Q: What surface of the target does this nanobody cover?

A: The target is the quinol monooxygenase YgiN, and the nanobody lies across a helical stretch, the loop after it and a neighbouring strand. All structures and binding outcomes here are computed predictions, not measurements.

Q: The target sequence is: MIVLTAVIQAKPGKEQELKNLLMSLFPKVSQEVGVIEYKLHSAQSVPGKFFFYEKYRDRQTLDQHSNTPYLQDVFSKMDGLISEKPQVELYEELVSIAELR

The starting nanobody is: DVQLVESGGGLVNPGGSLRLSCAASGRTSSAGMTGWFRQAPGKEREFVVAIWRKWTLKDAVSLEGRFTISRDNAKNTVYLQINSLRPEDTAVYYCASAPTYVTNSAPTQSLYKYWGQGTLVTVSS

This is the structural model for those sequences.
């Protein structure tokens, strides 16, 4: 299991456009078998700050997701909407309460 | 699958300049990182610089601004401009591609899935 987090900050005035662009991924990503979790969050105190929590079966599945034409298209359109490069981190999941139930 | 081919290496005098090219073919991705690494004789391969989208990703260890990375998306080619060449810059230069961008991880060689064959840069002493 590989966990990926991403923090993405919209330029002032581009918050809704960025939100809509990021949300457009979900119908297509939902069809990717190896994507275990894919969640988009809006920060409550910072306008246009978005947070992804993503979980992939393995590194190959993460790489396949990264290579999809719809993700590449979103990154291309995102260049004009963000004020800084995204902050992206990888994690290993140590434990979850789902495993304890 | 992606194939990467470096070119532009050669023999140069100290203080000279070269532009290296990394041409990509196959199933390329605009969402991943492209990086340059180099390996001097008898040394381990080391990170030089990388690019993600329009963003230059640099090593914390300064190369004194002598190395500039750029991209031509129409040609699927990434360039490394090397200025003010010194004898210690003599190395085989490799381009590499990682499918996934990770913040501050551009120097991490294990993230790079595809590697070119390398192009030799020799700076006369």
């Amino acid at each position: 299991m590989i966990v990926l987090t991403a923090v993405i900050q919209a330029k002032p005035g581009k918050e809704q456009e960025l939100k809509n662009l990021l949300m457009s991924l979900f119908p297509k990503v939902s069809q990717e078998v190896g994507v275990i979790e894919y969640k988009l969050h809006s920060a409550q105190s910072v306008p246009g700050k978005f947070f992804f929590y993503e979980k992939y079966r393995d590194r190959q599945t993460l790489d396949q997701h990264s290579n999809t034409p719809y993700l590449q298209d979103v990154f291309s359109k995102m260049d004009g909407l963000i004020s800084e490069k995204p902050q992206v981190e990888l994690y290993e999941e140590l434990v979850s309460i789902a495993e304890l139930r | 699958d992606v194939q990467l081919v470096e070119s532009g290496g050669g023999l140069v005098n100290p203080g000279g300049s070269l532009r290296l090219s990394c041409a990509a073919s196959g199933r390329t991705s605009s969402a991943g990182m492209t990086g340059w690494f180099r390996q001097a004789p008898g040394k381990e391969r080391e990170f030089v610089v990388a690019i993600w989208r329009k963003w230059t990703l640099k090593d914390a260890v300064s190369l004194e601004g002598r190395f500039t990375i750029s991209r031509d998306n129409a040609k699927n080619t990434v360039y490394l401009q090397i200025n003010s060449l010194r004898p210690e810059d003599t190395a085989v230069y490799y381009c590499a591609s990682a499918p996934t961008y990770v913040t501050n991880s551009a120097p991490t060689q294990s993230l790079y899935k595809y590697w070119g064959q390398g192009t030799l840069v020799t700076v006369s002493s």

How do they meet?

A: Numbering runs sequentially along each chain, not by an antibody scheme. The binder's CDR1 touches the helical stretch, and CDR2 covers target Phe75, Asp79 and the loop around Lys85. CDR3 spans from the helix at target Asp63 to the strand at Val88.

Q: With that design as the reference, what's the effect of Ala31Val plus Thr103Ile?

A: Neutral, as predicted, so the reference stays. In CDR1, Val31 loses alanine's packing against target Gln72 and Phe75. In CDR3, Ile103 still touches target Val88 but gives up threonine's hydrogen bonds, and its backbone bonds to Lys85 instead. The pose shifts, and new contacts elsewhere may offset the losses.

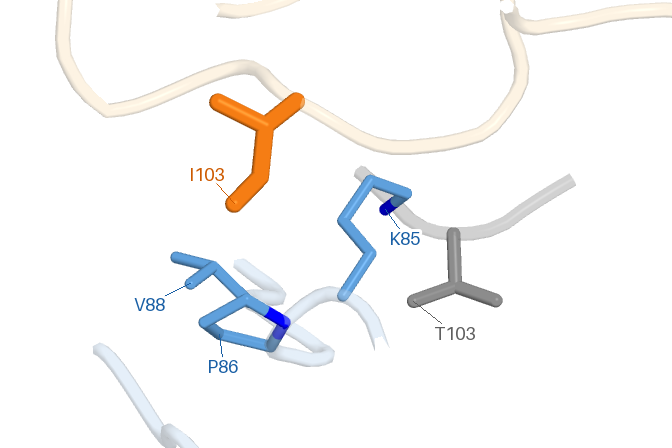
Thr103Ile, with the old binder laid onto the new pose, the old side chain gray, the new one orange, and target Lys85, Pro86 and Val88 blue. Dashes in these pictures mark polar contacts in a single prediction; some don't hold up in repeat predictions, and the text doesn't count them.

Q: What consequence do Ser30Arg and Trp55Tyr have for binding?

A: Essentially none is predicted, and neither is kept. Position 30 in CDR1 only grazes target Gln72 either way. In CDR2, the smaller ring of Tyr55 stays against target Lys85 but leaves Glu84, while binder Arg53 gains a hydrogen bond to target Ser76.

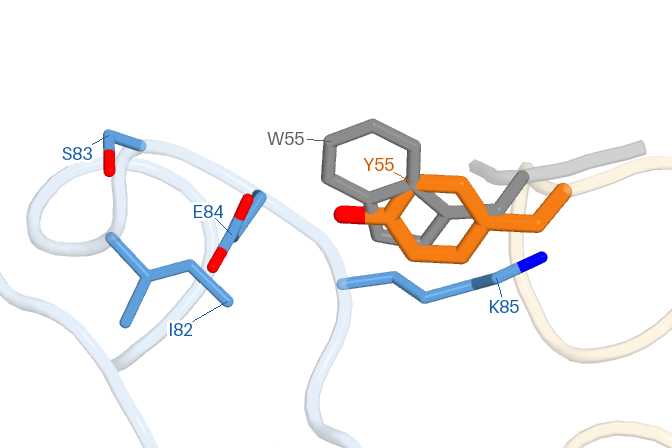
Trp55Tyr beside target Ile82, Glu84 and Lys85.

Q: Where does the Arg53Lys and Thr103Ser variant land relative to the reference?

A: Above it in predicted binding, so it becomes the reference. Ser103 keeps the backbone pairing with target Val88 and adds hydrogen bonds to Gln87 and Glu89. Lys53 still rests on target Phe75, while the salt bridge to Asp79 passes to binder Lys54. A small hydroxyl side chain may suit the strand's polar residues, but neither swap is isolated.

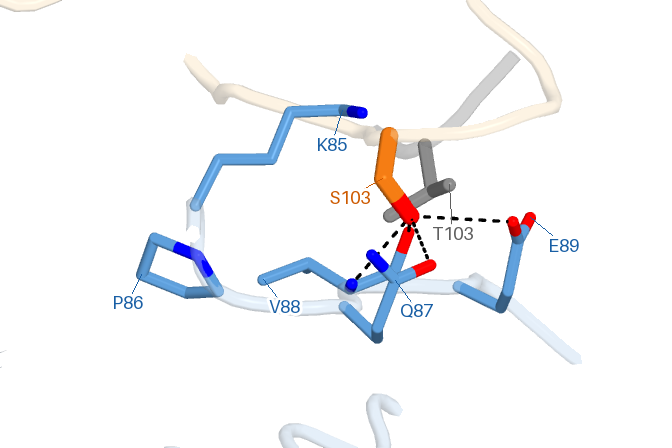
Thr103Ser beside target Gln87, Val88 and Glu89.

Q: Does Pro99Ile sacrifice binding strength?

A: No, predicted strength improves, and the swap is carried forward. Both residues lie against target Asp63, so the contacts don't explain the gain. Isoleucine may fill the space better or free the CDR3 backbone from proline's constraint.

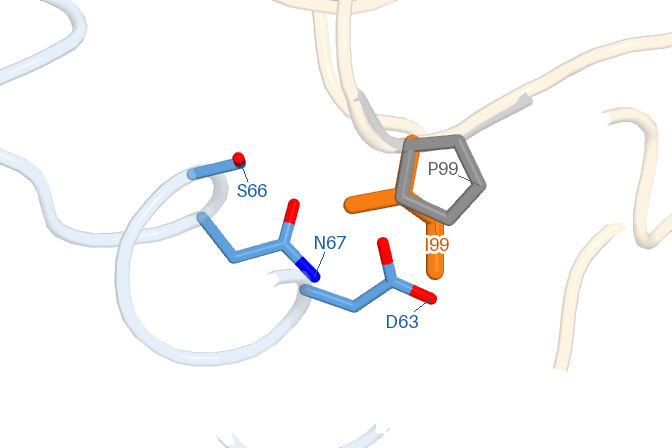
Pro99Ile near target Asp63, Ser66 and Asn67.

Q: What are Leu57Glu and Ser110His likely to do to binding?

A: They are expected to diminish it, so both are dropped. Glu57 in CDR2 replaces leucine's packing on target Lys85 with a salt bridge, and His110 in CDR3 loses a faint contact with target Arg59. Binder residues 103 to 105 also lose their hydrogen bonds to target Glu89, which may outweigh the new charge pair.

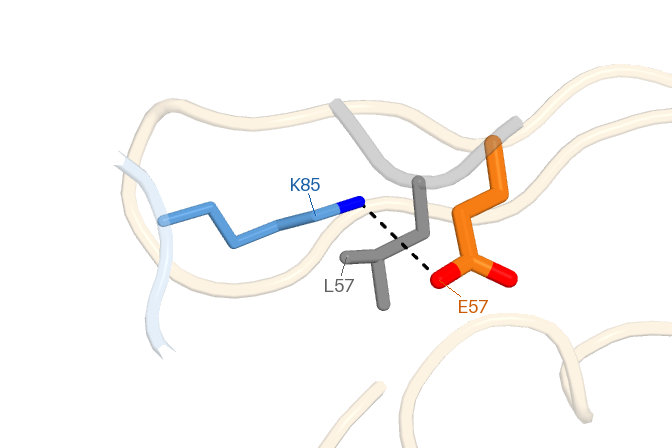
Leu57Glu beside target Lys85.

Q: Does Thr100Phe represent an improvement?

A: No, a predicted regression. Thr100 in CDR3 nestles against target Leu62 and hydrogen-bonds to Asp63 and Ser66. Phenylalanine reaches target Arg59, Leu62 and Leu90 but has no hydroxyl, and the extra packing apparently cannot repay the lost bonds. Threonine stays.

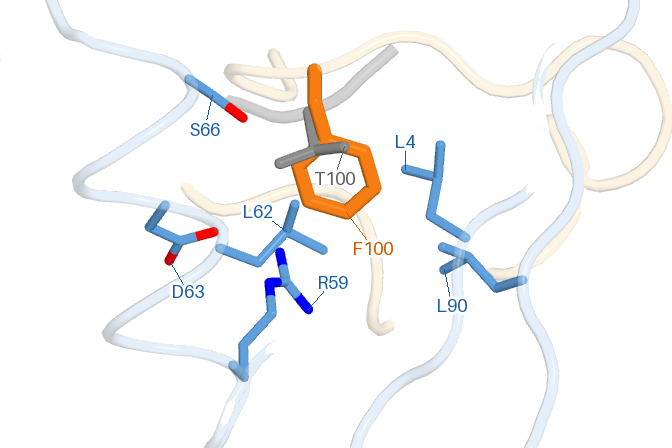
Thr100Phe among target Arg59, Leu62, Asp63, Ser66 and Leu90.

Q: What's the effect of Thr100Asn?

A: Negative, and strongly so in the prediction. Asn100 keeps the contacts with target Leu62 and Ser66 but bonds to Arg59 in place of Asp63. Binder Lys54 also loses its salt bridge, and Asn104 and Ser105 their bonds to target Glu89. Polarity alone seems insufficient, and the Asp63 bond may be what matters.

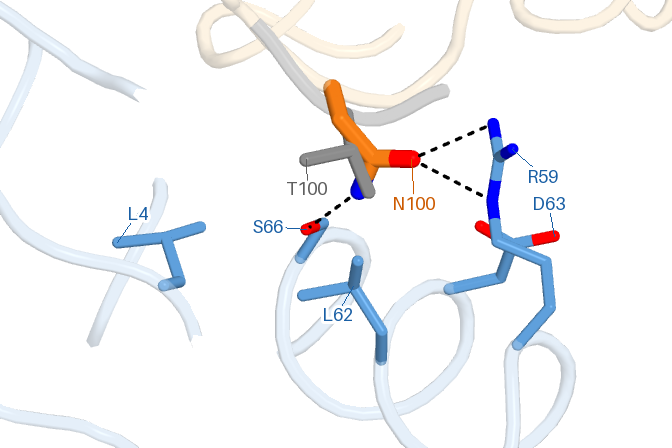
Thr100Asn among target Arg59, Leu62, Asp63 and Ser66.

Q: What consequence does Leu111Ile have?

A: Predicted binding is about unchanged, and leucine stays. This CDR3 position bonds to target Arg59 through its backbone, which either residue can supply.

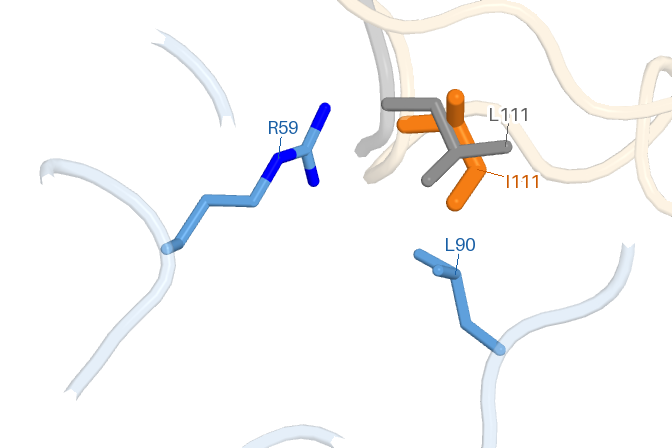
Leu111Ile near target Arg59 and Leu90.

Q: Where does Ser105Gly land relative to the reference?

A: On par in the predictions, so it isn't adopted. Glycine removes serine's hydrogen bond to target Glu89, and neighbouring binder Asn104 loses its backbone bond there too. These particular CDR3 bonds appear dispensable.

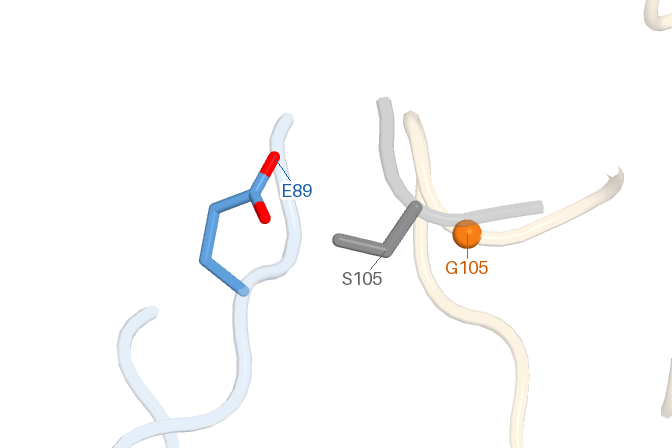
Ser105Gly beside target Glu89.

Q: Do Thr100Pro and Ser105Ala sacrifice binding strength?

A: Yes, a great deal of predicted strength. Pro100 still touches target Leu62 but makes no bond to Asp63 or Ser66, and Ala105 lets go of Glu89. Binder Ile99 also slips off Asp63. Since glycine is tolerated at 105, proline is the likelier cause, though the swaps come together.

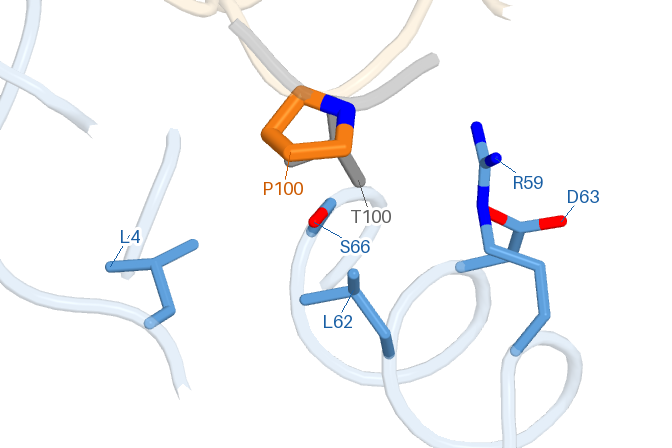
Thr100Pro among target Leu62, Asp63 and Ser66.

Q: What are Ala31Leu and Lys53Arg likely to do?

A: They are expected to enhance binding, and this variant becomes the reference. The restored Arg53 keeps the packing on target Phe75 and now hydrogen-bonds to Gln72 and Ser76, as its broad guanidinium group is suited to do. Leu31 loses alanine's contacts with Gln72 and Phe75, and binder Lys54 trades its salt bridge for a bond to the backbone of target Asp79. Arginine's new bonds may explain the gain, but leucine could help position it.

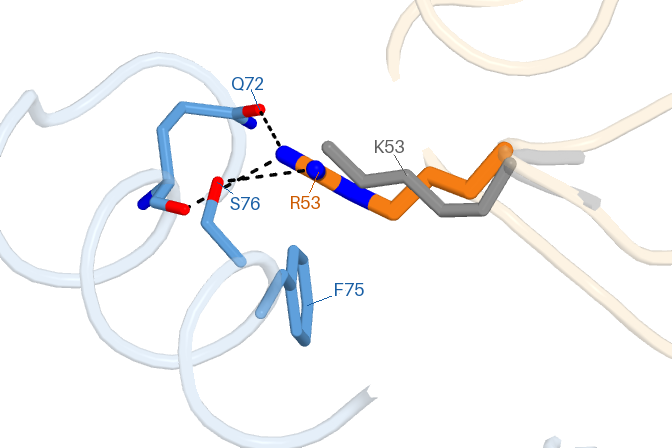
Lys53Arg beside target Gln72, Phe75 and Ser76.

Q: Does Arg53Thr with Asn104Tyr represent an improvement?

A: No, a large predicted regression. The variant cannot be placed reliably on the target, so its contacts are unknown. Threonine is probably too short to replace arginine's bonds, and tyrosine might crowd the strand where Asn104 bonds to target Glu89.

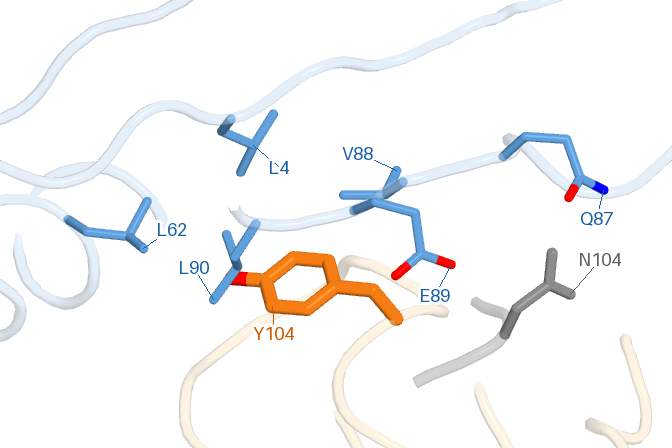
Asn104Tyr, laid onto the reference's pose, near target Gln87, Val88, Glu89 and Leu90.

Q: What's the effect of Leu57Gly?

A: Negative, by a wide predicted margin. Glycine has no side chain to lay against target Lys85, and binder Arg53 loses its hold on Gln72 and Phe75. Leucine may therefore both cover the lysine and steady CDR2.

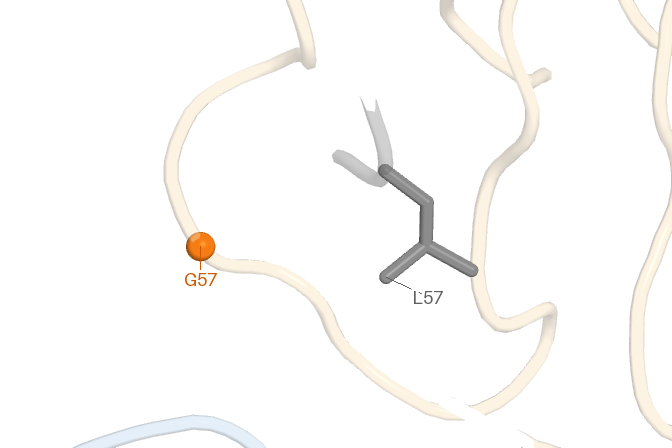
Leu57Gly, with the old binder laid onto the new pose.

Q: What consequence do Tyr101Phe and Asn104Thr have?

A: Modelled binding becomes much weaker. In CDR3, Phe101 stays on target Val88 but loses tyrosine's packing on Pro86 and its hydrogen bond to that residue's backbone. Thr104 bonds to the Val88 backbone instead of Glu89, and binder Ser103 comes away from target Gln87. The missing hydroxyl or the rearranged strand contacts could be responsible.

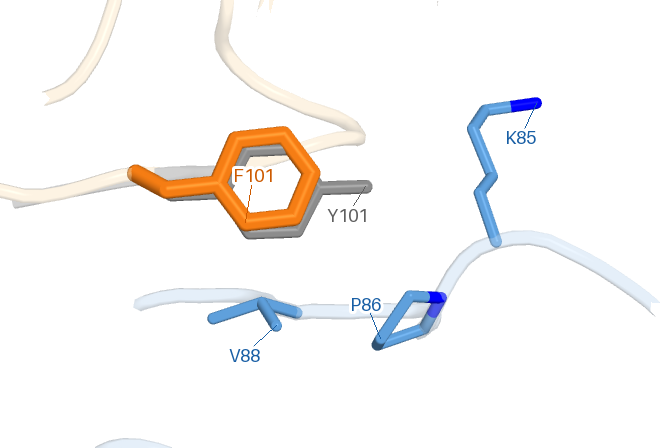
Tyr101Phe beside target Lys85, Pro86 and Val88.

Q: Where does Tyr101Leu with Leu111Arg land?

A: Far below the reference, as computed. Leu101 touches target Pro86 and Val88 but lacks tyrosine's hydrogen bond. Arg111 keeps the backbone bond to target Arg59 and reaches Leu90, yet brings its positive charge close to Arg59. Binder Arg53 also turns from target Gln72 and Ser76 to Asp79. Lost bonds and repulsion may both contribute.

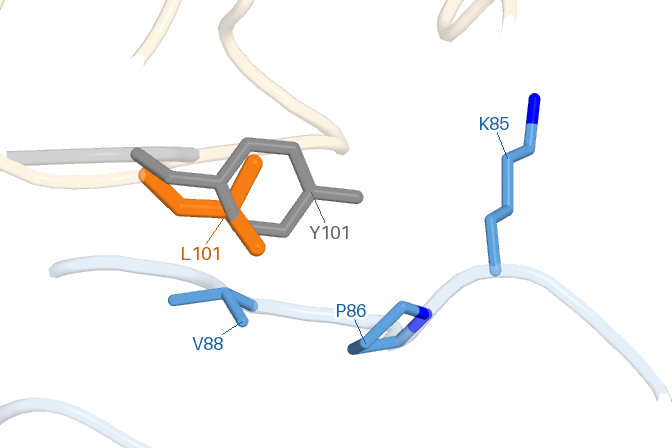
Tyr101Leu beside target Lys85, Pro86 and Val88.

Q: Do Ser29Asp and Ser30Met sacrifice strength?

A: No, predicted strength is preserved, and the reference stays. Both CDR1 serines merely brush target Asn67. Asp29 does the same, while Met30 settles against it with no evident benefit, suggesting a tolerant rim.

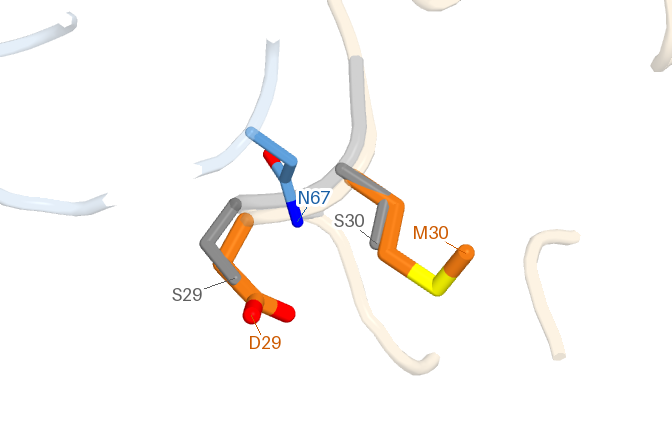
Ser29Asp and Ser30Met near target Asn67.

Q: What are Ser29Thr and Thr100Lys likely to do?

A: They are expected to diminish binding sharply. Thr29 only skims target Gln72. Lys100 retains the contacts with target Leu62 and Ser66 but loses the Asp63 bond, like the other replacements for Thr100, which makes it the likelier cause. Binder Arg53 again leaves target Gln72 and Ser76 for Asp79.

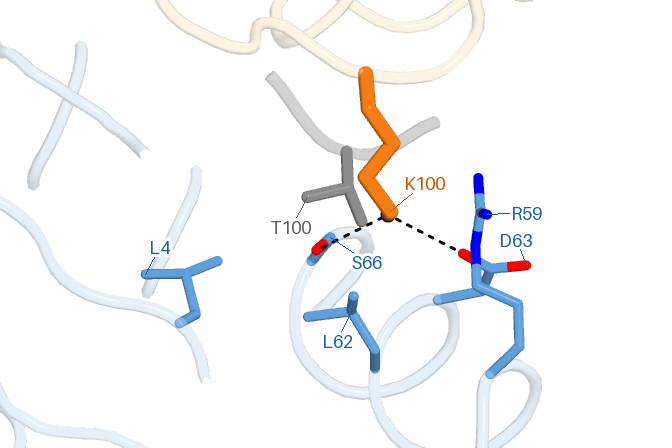
Thr100Lys among target Arg59, Leu62, Asp63 and Ser66.

Q: Does Leu57Glu on its own represent an improvement?

A: No, a regression in the predictions. Glu57 keeps the packing on target Lys85 and adds a salt bridge, while CDR3's bonds to Glu89 rearrange and Ser103 loses its own. An exposed salt bridge often gains little over contact with water, so leucine against the lysine's hydrocarbon stem may be worth more.

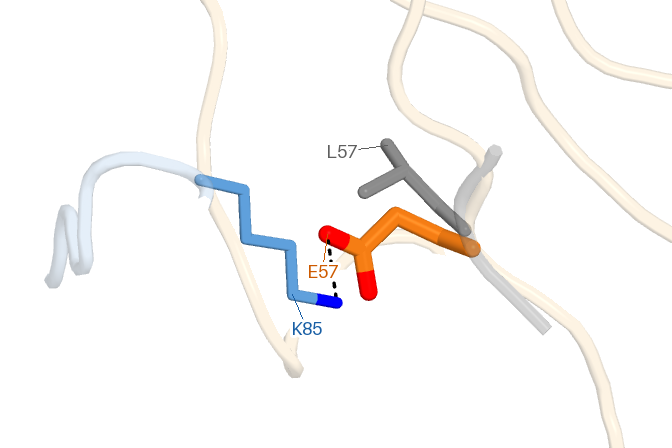
Leu57Glu next to target Lys85.

Q: What's the effect of Ile99Thr plus Ser103Arg?

A: Negative, with a large predicted loss. Thr99 moves from target Asp63 to Ser66 and Asn67. Arg103 keeps the backbone pairing with target Val88 but loses the Glu89 bond and lies against the like-charged Lys85. Repulsion is plausible, though either swap could contribute.

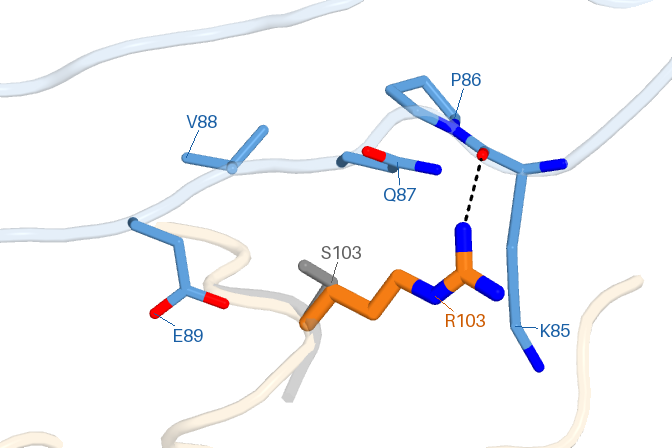
Ser103Arg beside target Lys85, Gln87, Val88 and Glu89.

Q: Which design is best overall?

A: The one carrying Ala31Leu, Pro99Ile and Thr103Ser, with position 53 back at arginine. It is predicted to bind far better than the start, and its interface is modelled with confidence.

Its sequence is: DVQLVESGGGLVNPGGSLRLSCAASGRTSSLGMTGWFRQAPGKEREFVVAIWRKWTLKDAVSLEGRFTISRDNAKNTVYLQINSLRPEDTAVYYCASAITYVSNSAPTQSLYKYWGQGTLVTVSS

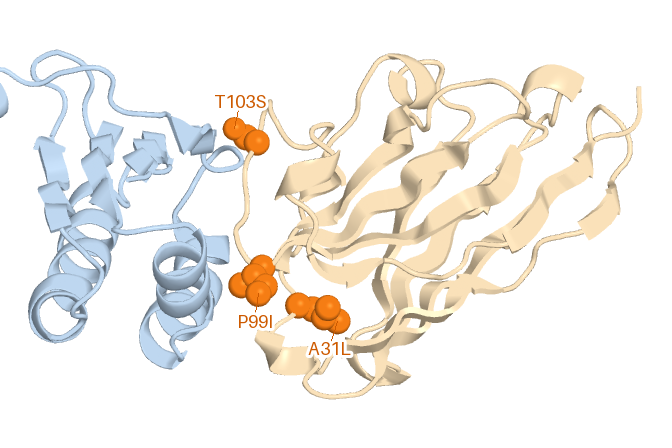
The final complex, with the target pale blue, the binder pale orange and the side chains that differ from the start as orange spheres.

Q: What does this target want from a binder?

A: In CDR3, the predictions favor isoleucine at 99 against target Asp63, followed by well-placed hydroxyls. Thr100 bonds to target Asp63 and Ser66, Tyr101 to the Pro86 backbone, and the small Ser103 to Glu89 while its backbone pairs with Val88. The case is firmest for Thr100, since 101 and 103 change only alongside other swaps.

In CDR2, they favor hydrophobic leucine at 57 against target Lys85 and, in company with Leu31, arginine at 53 reaching Gln72, Phe75 and Ser76. Binder Trp52 covers target Phe75 and Pro86, and Val102 covers Leu90, though neither is varied. Binder positions 29, 30, 55 and 105 appear more forgiving.

The predictions disfavor replacing Thr100, removing the hydroxyl at 101, or putting glycine or glutamate at 57. More tentatively, they disfavor arginine at 103 or 111, beside target Lys85 and Arg59. Extra packing or a new salt bridge need not improve predicted binding when existing hydrogen bonds are lost in exchange.